Q: The target is a DUF465 domain-containing protein from Pseudomonadota: MTVESIAVSNNQPVELFDARSRIAHLEAKVEQADYLLAEALDSSVDYEDMLRKMQMAQKTLKEALGQERELMRLA

The starting antibody Fv, numbered sequentially along each chain, is: VH: EVQLVESGGGLVQPGGSLRLSCAASGFTFRIRFIHWVRQAPGKGLEWVASIDLRRGNTYYADSVKGRFTISADTSKNTAYLQMNSLRAEDTAVYYCARGSGLGLEYWGQGTLVTVSS VL: DIQMTQSPSSLSASVGDRVTITCRASQRLDDYESVAWYQQKPGKAPKLLIYSTDYLQSGVPSRFSGSRSGTDFTLTISSLQPEDFATYYCQQFYFYRPGTFGQGTKVEIK

Predicted complex (target, then binder):
Amino acid sequence: MTVESIAVSNNQPVELFDARSRIAHLEAKVEQADYLLAEALDSSVDYEDMLRKMQMAQKTLKEALGQERELMRLA
Amino acid sequence: EVQLVESGGGLVQPGGSLRLSCAASGFTFRIRFIHWVRQAPGKGLEWVASIDLRRGNTYYADSVKGRFTISADTSKNTAYLQMNSLRAEDTAVYYCARGSGLGLEYWGQGTLVTVSS
Amino acid sequence: DIQMTQSPSSLSASVGDRVTITCRASQRLDDYESVAWYQQKPGKAPKLLIYSTDYLQSGVPSRFSGSRSGTDFTLTISSLQPEDFATYYCQQFYFYRPGTFGQGTKVEIK
Repeated sequence: MTVESIAVSNNQPVELFDARSRIAHLEAKVEQADYLLAEALDSSVDYEDMLRKMQMAQKTLKEALGQERELMRLA
Repeated sequence: EVQLVESGGGLVQPGGSLRLSCAASGFTFRIRFIHWVRQAPGKGLEWVASIDLRRGNTYYADSVKGRFTISADTSKNTAYLQMNSLRAEDTAVYYCARGSGLGLEYWGQGTLVTVSS
Repeated sequence: DIQMTQSPSSLSASVGDRVTITCRASQRLDDYESVAWYQQKPGKAPKLLIYSTDYLQSGVPSRFSGSRSGTDFTLTISSLQPEDFATYYCQQFYFYRPGTFGQGTKVEIK
């Protein structure tokens, strides 16, 4: 490992690692929202529970969108 | 209303095998997860296994990994727990459960598994 | 695996008392971690009280509430009633995936 290699690795892998970590986190948020929507669409769920789960899914997606906007602002 | 009915429990010797069934009704089998949770007599709840019904992924507690297998037959609205190499510490009431918004809302009545000589 | 350390293991309180039960996660995770809370009476399957940390399950009395501070998750019963005699469990979730249970808290009414 060279000094030049270390500097490039530290900058590039750190930036790439942070981006991959953020993408994984956003994907997990989307997957959680999908899970909540699937439960809300279950024929056994009454109207109040359906609304709550839809609202939880919407909140999850808004948080993901807020994180996406912050990433774009910093880029 | 959603109903989950466990069956297949009983008395078995150490090293034996049992297959538990969880028959589901009152919903379409389109939800993501079915779970098994057990409770030894006089003890707390222990998560055992989960299956993602849409992706086929399975998850196991360390205490049962390699010995238990969770599966499902969506055409029969039934999930299964194949339990092999049973030990005395596997003695418990086994519940199947279904999720609701990051919680387990629907539970069956439980089926007792006793592992004893 | 994340361990959930639940406290106290048992408590005794009078009708009308405010009761709190805490589960502590062994690892700090940002906003990914949530808990569910269950009530179990002898001979019965557990009943979901609180899901996703602080959402009250349909049909559950409003005296039950959930909250989080860091790795500490709390179930509160604002005014204990005689029917609240039971054992209470927390269960960890990481996103939508269920995880381990706390050891349980037995609540006795005096």

A: Every structure here, and every verdict on whether a change helps, harms or preserves binding, is computed rather than measured.

Q: Is Y to A at position 51 of VL predicted to bind better than the starting parent, worse, or the same?

A: About the same, so the parent stays. This framework tyrosine rests against the target's M56, which alanine only grazes. Elsewhere VL D54 gains a salt bridge to the target's K59, which may offset the lost packing.

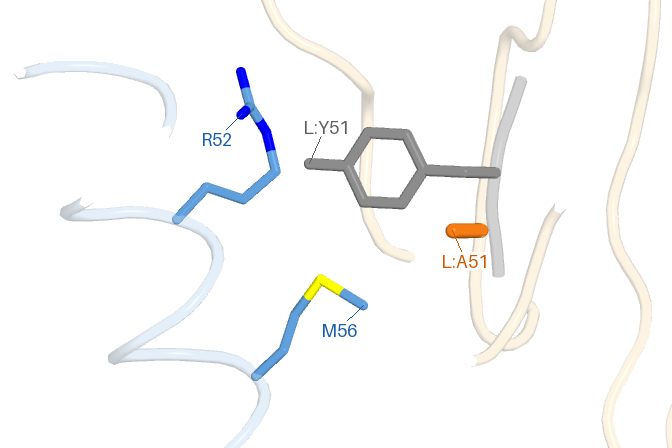
VL Y to A at position 51 near the target's R52 and M56, with the old side chain gray, the new one orange and target residues blue. These views use one predicted model apiece and draw its polar contacts as dashes; the description keeps to bonds found in a majority of the models.

Q: Would Y to R at position 55 of VL be expected to raise or lower binding?

A: Lower it, most likely. This CDR-L2 tyrosine lies against the target's M56, while the arginine candidate has no reliable pose. A ring probably suits methionine better than a flexible, charged side chain does.

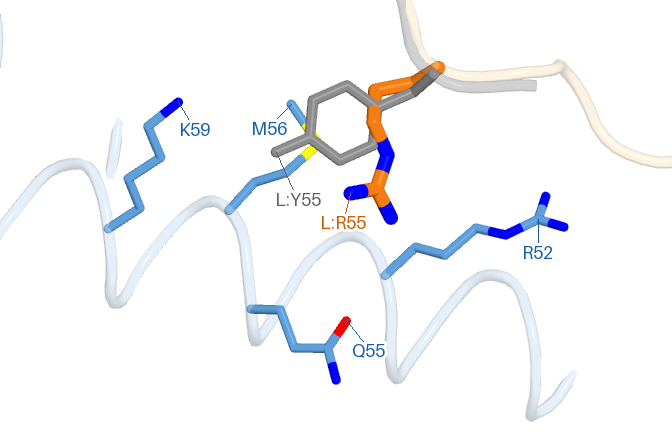
VL Y to R at position 55, with the target's R52, Q55, M56 and K59.

Q: Where do predictions place a candidate with R to S at position 30 of VH, plus D to E at 31 and F to W at 93 of VL?

A: Level with the parent, which stays. None of these positions holds a steady target contact before or after, which may explain their tolerance. VH I31 shifts from the target's D42 to A38.

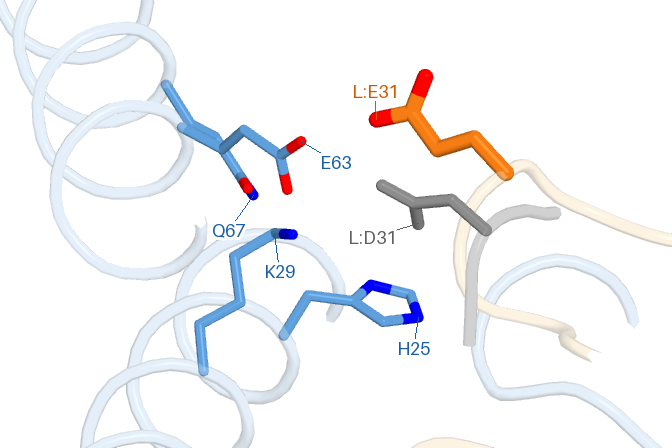
VL D to E at position 31, with the target's H25, K29, E63 and Q67.

Q: Is R to Y at position 55 of VH predicted to enhance affinity, reduce it, or be neutral?

A: To reduce it. The CDR-H2 arginine packs against the target's E31 and forms a salt bridge with it. Tyrosine cannot supply that charge, a plausible cause, though the candidate's pose is uncertain.

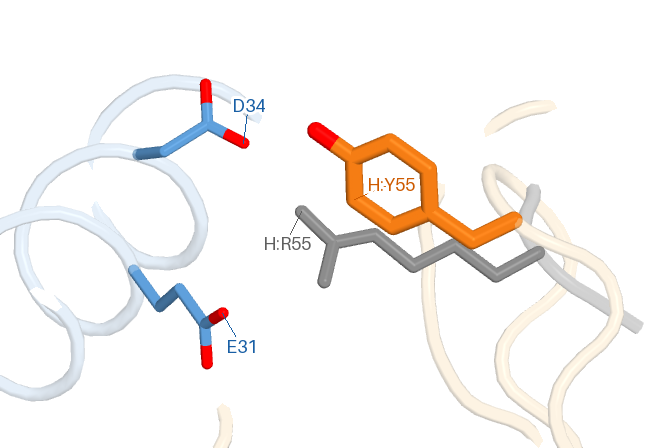
VH R to Y at position 55, with the target's E31 and D34.

Q: Does L to P at position 102 of VH retain, exceed or fall short of the parent's predicted binding?

A: It falls short. The leucine only brushes the target's Q32 and L36, and no dependable pose emerges with proline. Contacts explain little here; proline may constrain CDR-H3 unfavorably at this position.

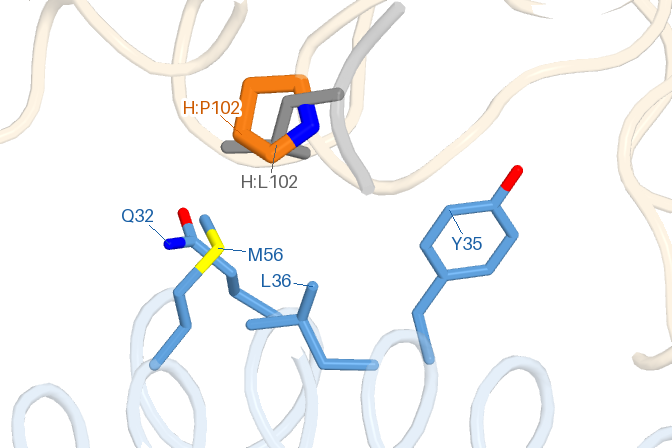
VH L to P at position 102, with the target's Q32, Y35, L36 and M56.

Q: Is Y to D at position 55 of VL modelled as better, worse or the same?

A: Worse. The ring against the target's M56 is gone, and the pose is uncertain. Since both charges fare poorly here, losing the aromatic surface is the likeliest shared cause.

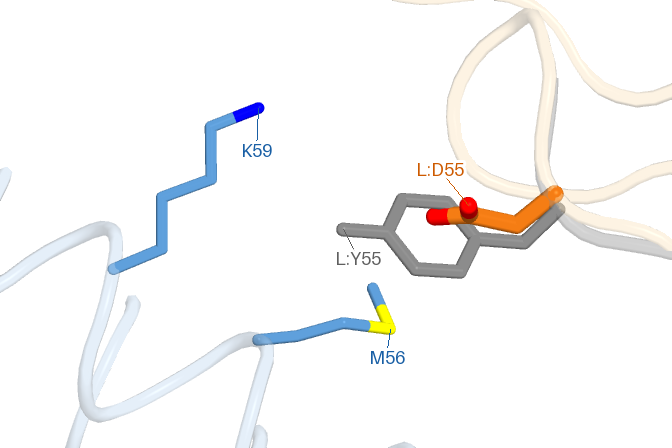
VL Y to D at position 55, laid onto the parent's pose, with the target's M56 and K59.

Q: Should F to P at position 95 of VL raise or lower predicted binding?

A: Neither, most likely, and the parent stays. In CDR-L3, phenylalanine covers the target's A28, K29 and Q32. Proline keeps the A28 contact and gains a backbone hydrogen bond to Q32, perhaps compensating for its smaller surface.

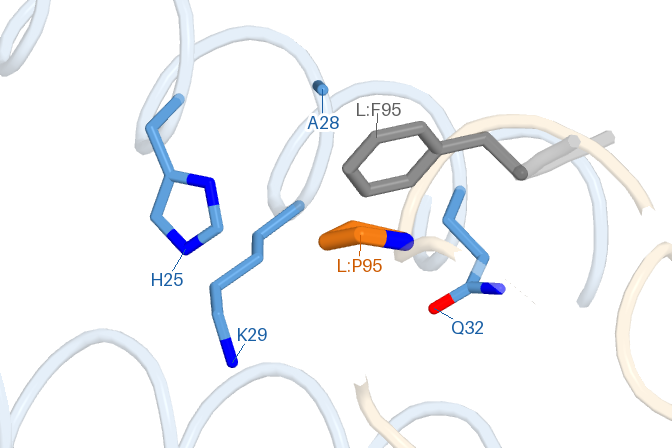
VL F to P at position 95, with the target's H25, A28, K29 and Q32.

Q: Where is a candidate expected to stand with F to V at position 27 and R to N at 30 of VH, plus F to Y at 95 of VL?

A: Behind the parent. VH F27 skims the target's D42 and S44, VH R30 has no stable contact, and VL F95 covers the target's A28, K29 and Q32. The candidate cannot be placed confidently, and no single change can be blamed.

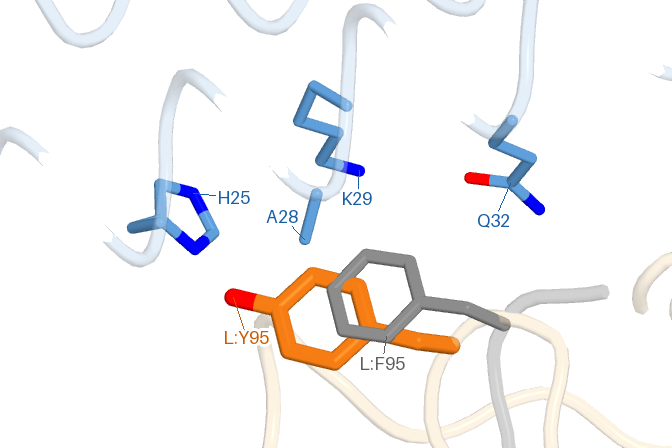
VL F to Y at position 95, with the target's H25, A28, K29 and Q32.

Q: How would you classify the predicted effect of R to G at position 55 of VH, with Q to S at 57 and Y to N at 96 of VL?

A: Affinity-reducing, with no reliable pose. The changes remove VH R55's salt bridge to the target's E31 and VL Y96's ring against the target's E31, Q32 and Y35. VL Q57 hardly reaches the target's R52. The lost bridge is a suspect, as with tyrosine there, but is not isolated.

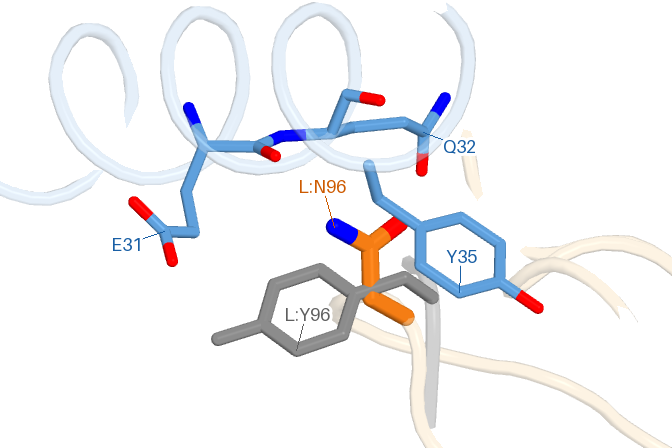
VL Y to N at position 96, laid onto the parent's pose, with the target's E31, Q32 and Y35.

Q: Does Y to K at position 96 of VL match, exceed or fall short of the parent's computed binding?

A: It exceeds it and becomes the parent. Lysine gives up tyrosine's packing on the target's Q32 and Y35 but forms a salt bridge with E31, suggesting that charge pairing is worth more here. VL D31 also gains hydrogen bonds to the target's K29 and Q67, and VH G101 to Q32, while VL F95 leaves the target's A28 and K29.

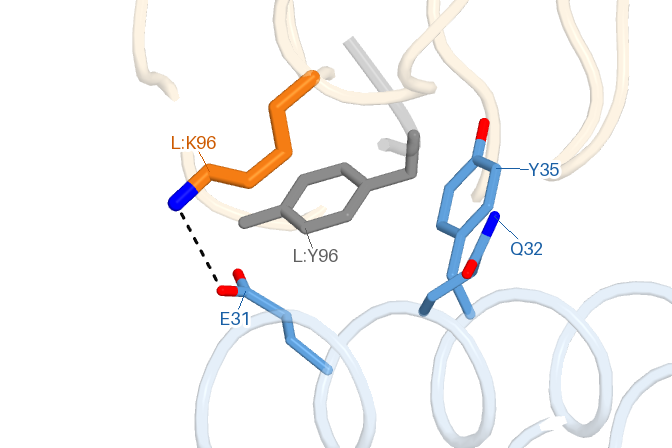
VL Y to K at position 96, with the target's E31, Q32 and Y35.

Q: Is S to R at position 100 of VH, with Y to R at 55 and Y to L at 94 of VL, predicted to be better, worse or the same?

A: Far worse, with an uncertain pose. In the parent, VH S100 grazes the target's E39 and K53, VL Y55 lies on the target's M56 and K59, and VL Y94 packs against the target's A28 and hydrogen-bonds to its backbone. Arginine at VL 55 is unfavorable alone, and the other changes may add to that.

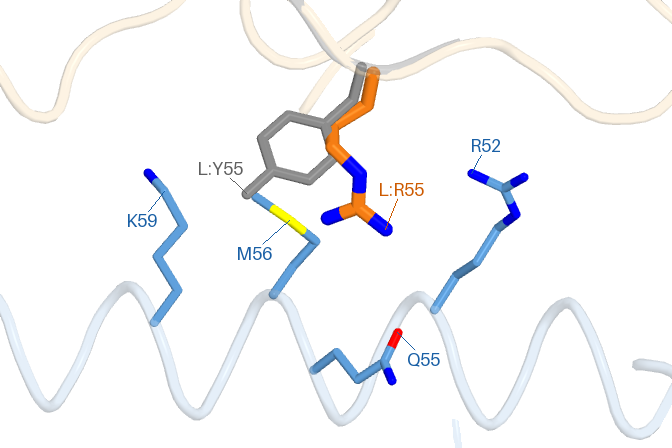
VL Y to R at position 55, laid onto the parent's pose, with the target's R52, Q55, M56 and K59.

Q: Would Y to F at position 51 of VL be expected to raise or lower binding?

A: Neither, so the parent stays. Phenylalanine keeps the contact with the target's M56 and adds R52, while VH R32 loses a salt bridge to the target's E39. As with alanine, the hydroxyl seems dispensable.

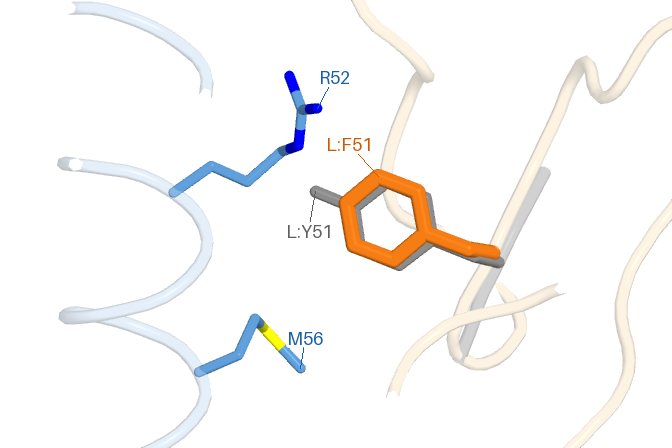
VL Y to F at position 51, with the target's R52 and M56.

Q: Where do predictions put I to R at position 31 and G to I at 99 of VH, with D to G at 31 of VL?

A: Far behind the parent. VH I31 rests on the target's D42, VH G99 scarcely meets the target's E39, and VL D31 engages the target's H25, K29 and Q67. Lost contacts or crowding in CDR-H3 could be responsible, but without a trustworthy pose the cause stays open.

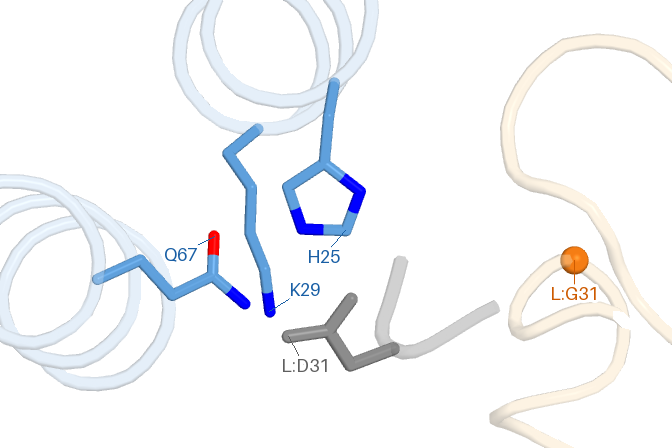
VL D to G at position 31, laid onto the parent's pose, with the target's H25, K29 and Q67.

Q: Is G to Y at position 101 of VH expected to enhance affinity, reduce it, or be neutral?

A: To reduce it. Glycine's backbone hydrogen-bonds to the target's Q32 and E39. Tyrosine keeps the E39 bond but only packs against Q32, and VL Y94 loses its bond to the target's A28 backbone. The large ring may fit awkwardly here.

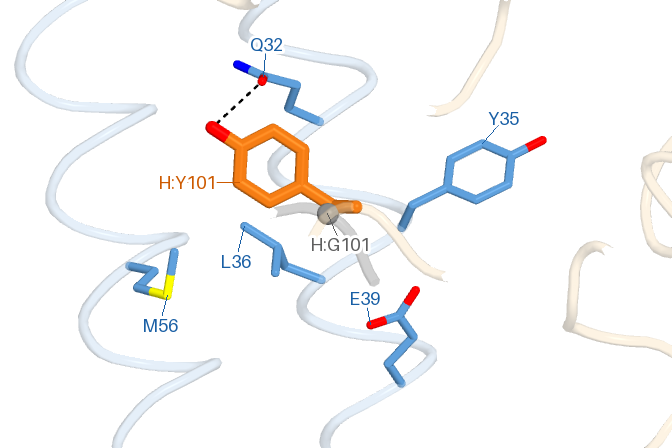
VH G to Y at position 101, with the target's Q32, Y35, L36, E39 and M56.

Q: Does D to Q at position 31 of VL retain, exceed or fall short of the parent's predicted binding?

A: It retains it, and the parent stays. Glutamine keeps the backbone hydrogen bond to the target's K29, loses the packing on H25 and K29, and touches Q67 without bonding to it. The negative charge appears unnecessary.

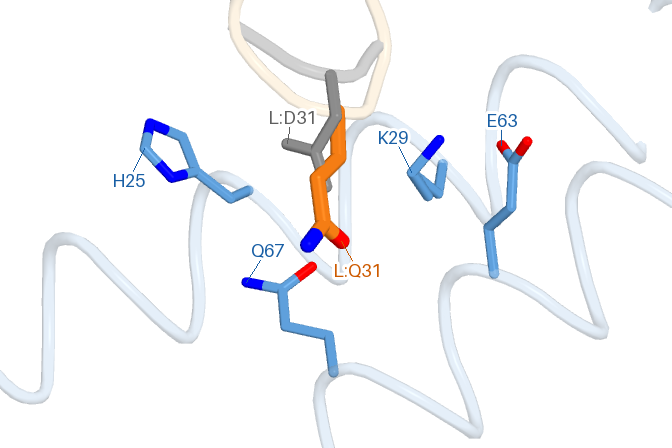
VL D to Q at position 31, with the target's H25, K29, E63 and Q67.

Q: Is R to Y at position 32 of VH modelled as better, worse or the same?

A: Better, and it becomes the parent. The CDR-H1 arginine forms salt bridges with the target's E39 and D42 but sits near the positive K53. Tyrosine packs against both acids and hydrogen-bonds to D42. Relief from repulsion and added packing may outweigh the lost bridges and the loss of VL Y94's bond to the target's A28.

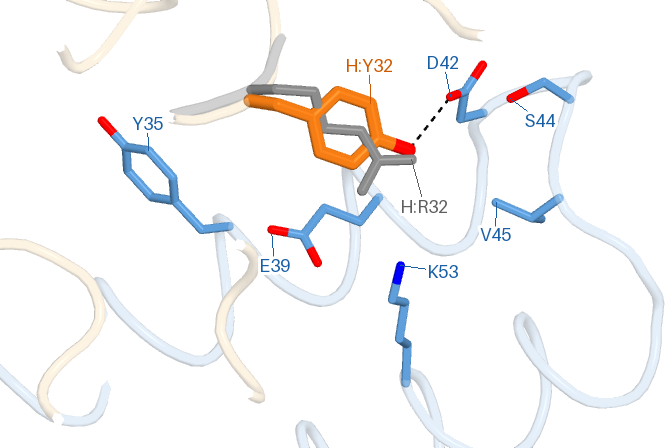
VH R to Y at position 32, with the target's Y35, E39, D42 and K53.

Q: Would G to P at position 101 and L to F at 102 of VH, with Y to Q at 51 of VL, raise or lower predicted binding?

A: Raise it, most likely, and all are carried into the new parent. Proline trades glycine's backbone hydrogen bonds for packing on the target's Q32, Y35 and L36. Phenylalanine keeps leucine's contacts with the target's L36 and M56, exchanging K53 for Q32. Glutamine holds the target's M56 but lets go of R52, and VH S100 gains a hydrogen bond to the target's E39. A compact ring beside an aromatic one plausibly suits this partly hydrophobic surface, though no change can be credited alone.

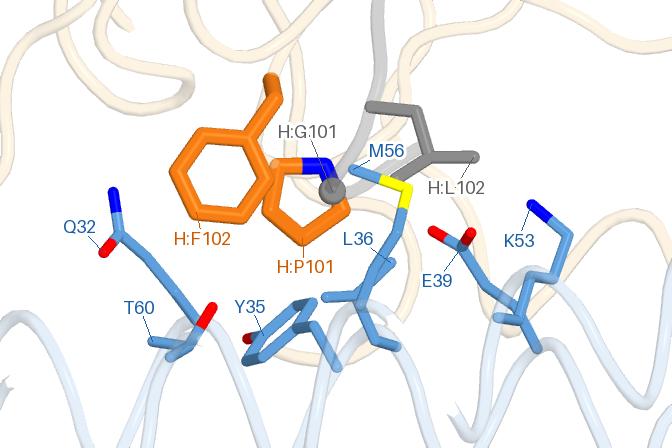
VH G to P at position 101 and L to F at 102, with the target's Q32, Y35, L36 and M56.

Q: Where is a candidate predicted to stand with Y to K at position 32 and E to L at 105 of VH, plus L to G at 56 of VL?

A: Far behind the parent. Lysine forms a salt bridge with the target's D42 but gives up tyrosine's packing there. Leucine loses glutamate's bridge to the target's K53, along with its unfavorable closeness to E39. Glycine gains a backbone hydrogen bond to the target's R52, which VL L56 only skims. Hydrogen bonds from VH G26 to the target's S44 and VH S100 to E39 also vanish. The individual effects cannot be separated.

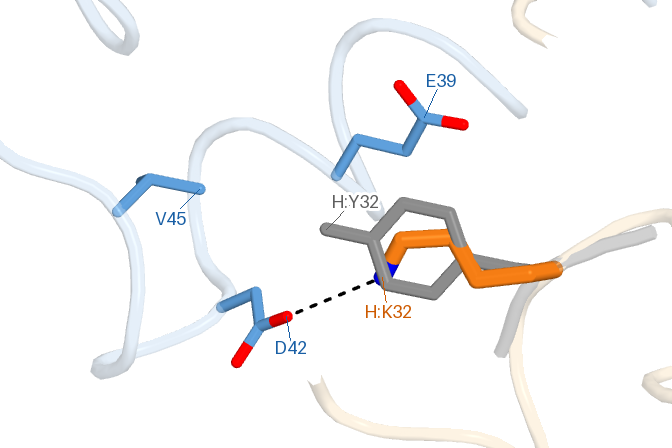
VH Y to K at position 32, with the target's E39, D42 and V45.

Q: Which design is best overall?

A: The last parent, carrying VH Y32, P101 and F102 with VL Q51 and K96. It has a confidently modelled interface and is predicted to bind far better than the start: VH: EVQLVESGGGLVQPGGSLRLSCAASGFTFRIYFIHWVRQAPGKGLEWVASIDLRRGNTYYADSVKGRFTISADTSKNTAYLQMNSLRAEDTAVYYCARGSPFGLEYWGQGTLVTVSS VL: DIQMTQSPSSLSASVGDRVTITCRASQRLDDYESVAWYQQKPGKAPKLLIQSTDYLQSGVPSRFSGSRSGTDFTLTISSLQPEDFATYYCQQFYFKRPGTFGQGTKVEIK

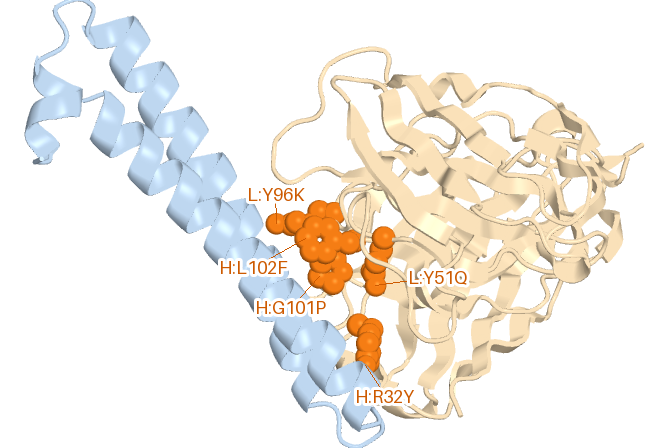
The whole final complex, with the target pale blue, the binder pale orange and side chains that differ from the start as orange spheres.

Q: What does this target want from a binder?

A: The predictions favor positive side chains at VH 55 and VL 96, both paired with the target's E31. Beside the target's E39 and D42, they favor tyrosine at VH 32 over arginine, perhaps because the target's K53 is close. Across the target's Q32, Y35, L36 and M56, they favor proline and phenylalanine at VH 101 and 102, though the evidence comes only from their combination with VL Q51. The target's M56 also appears to want the ring of VL Y55.

VL 51 is permissive, VL 31 accepts glutamate or glutamine, and VL 95 accepts proline, each in the parent where it appears. The predictions argue against either charge at VL 55, removing the arginine at VH 55, tyrosine at VH 101 and proline at VH 102.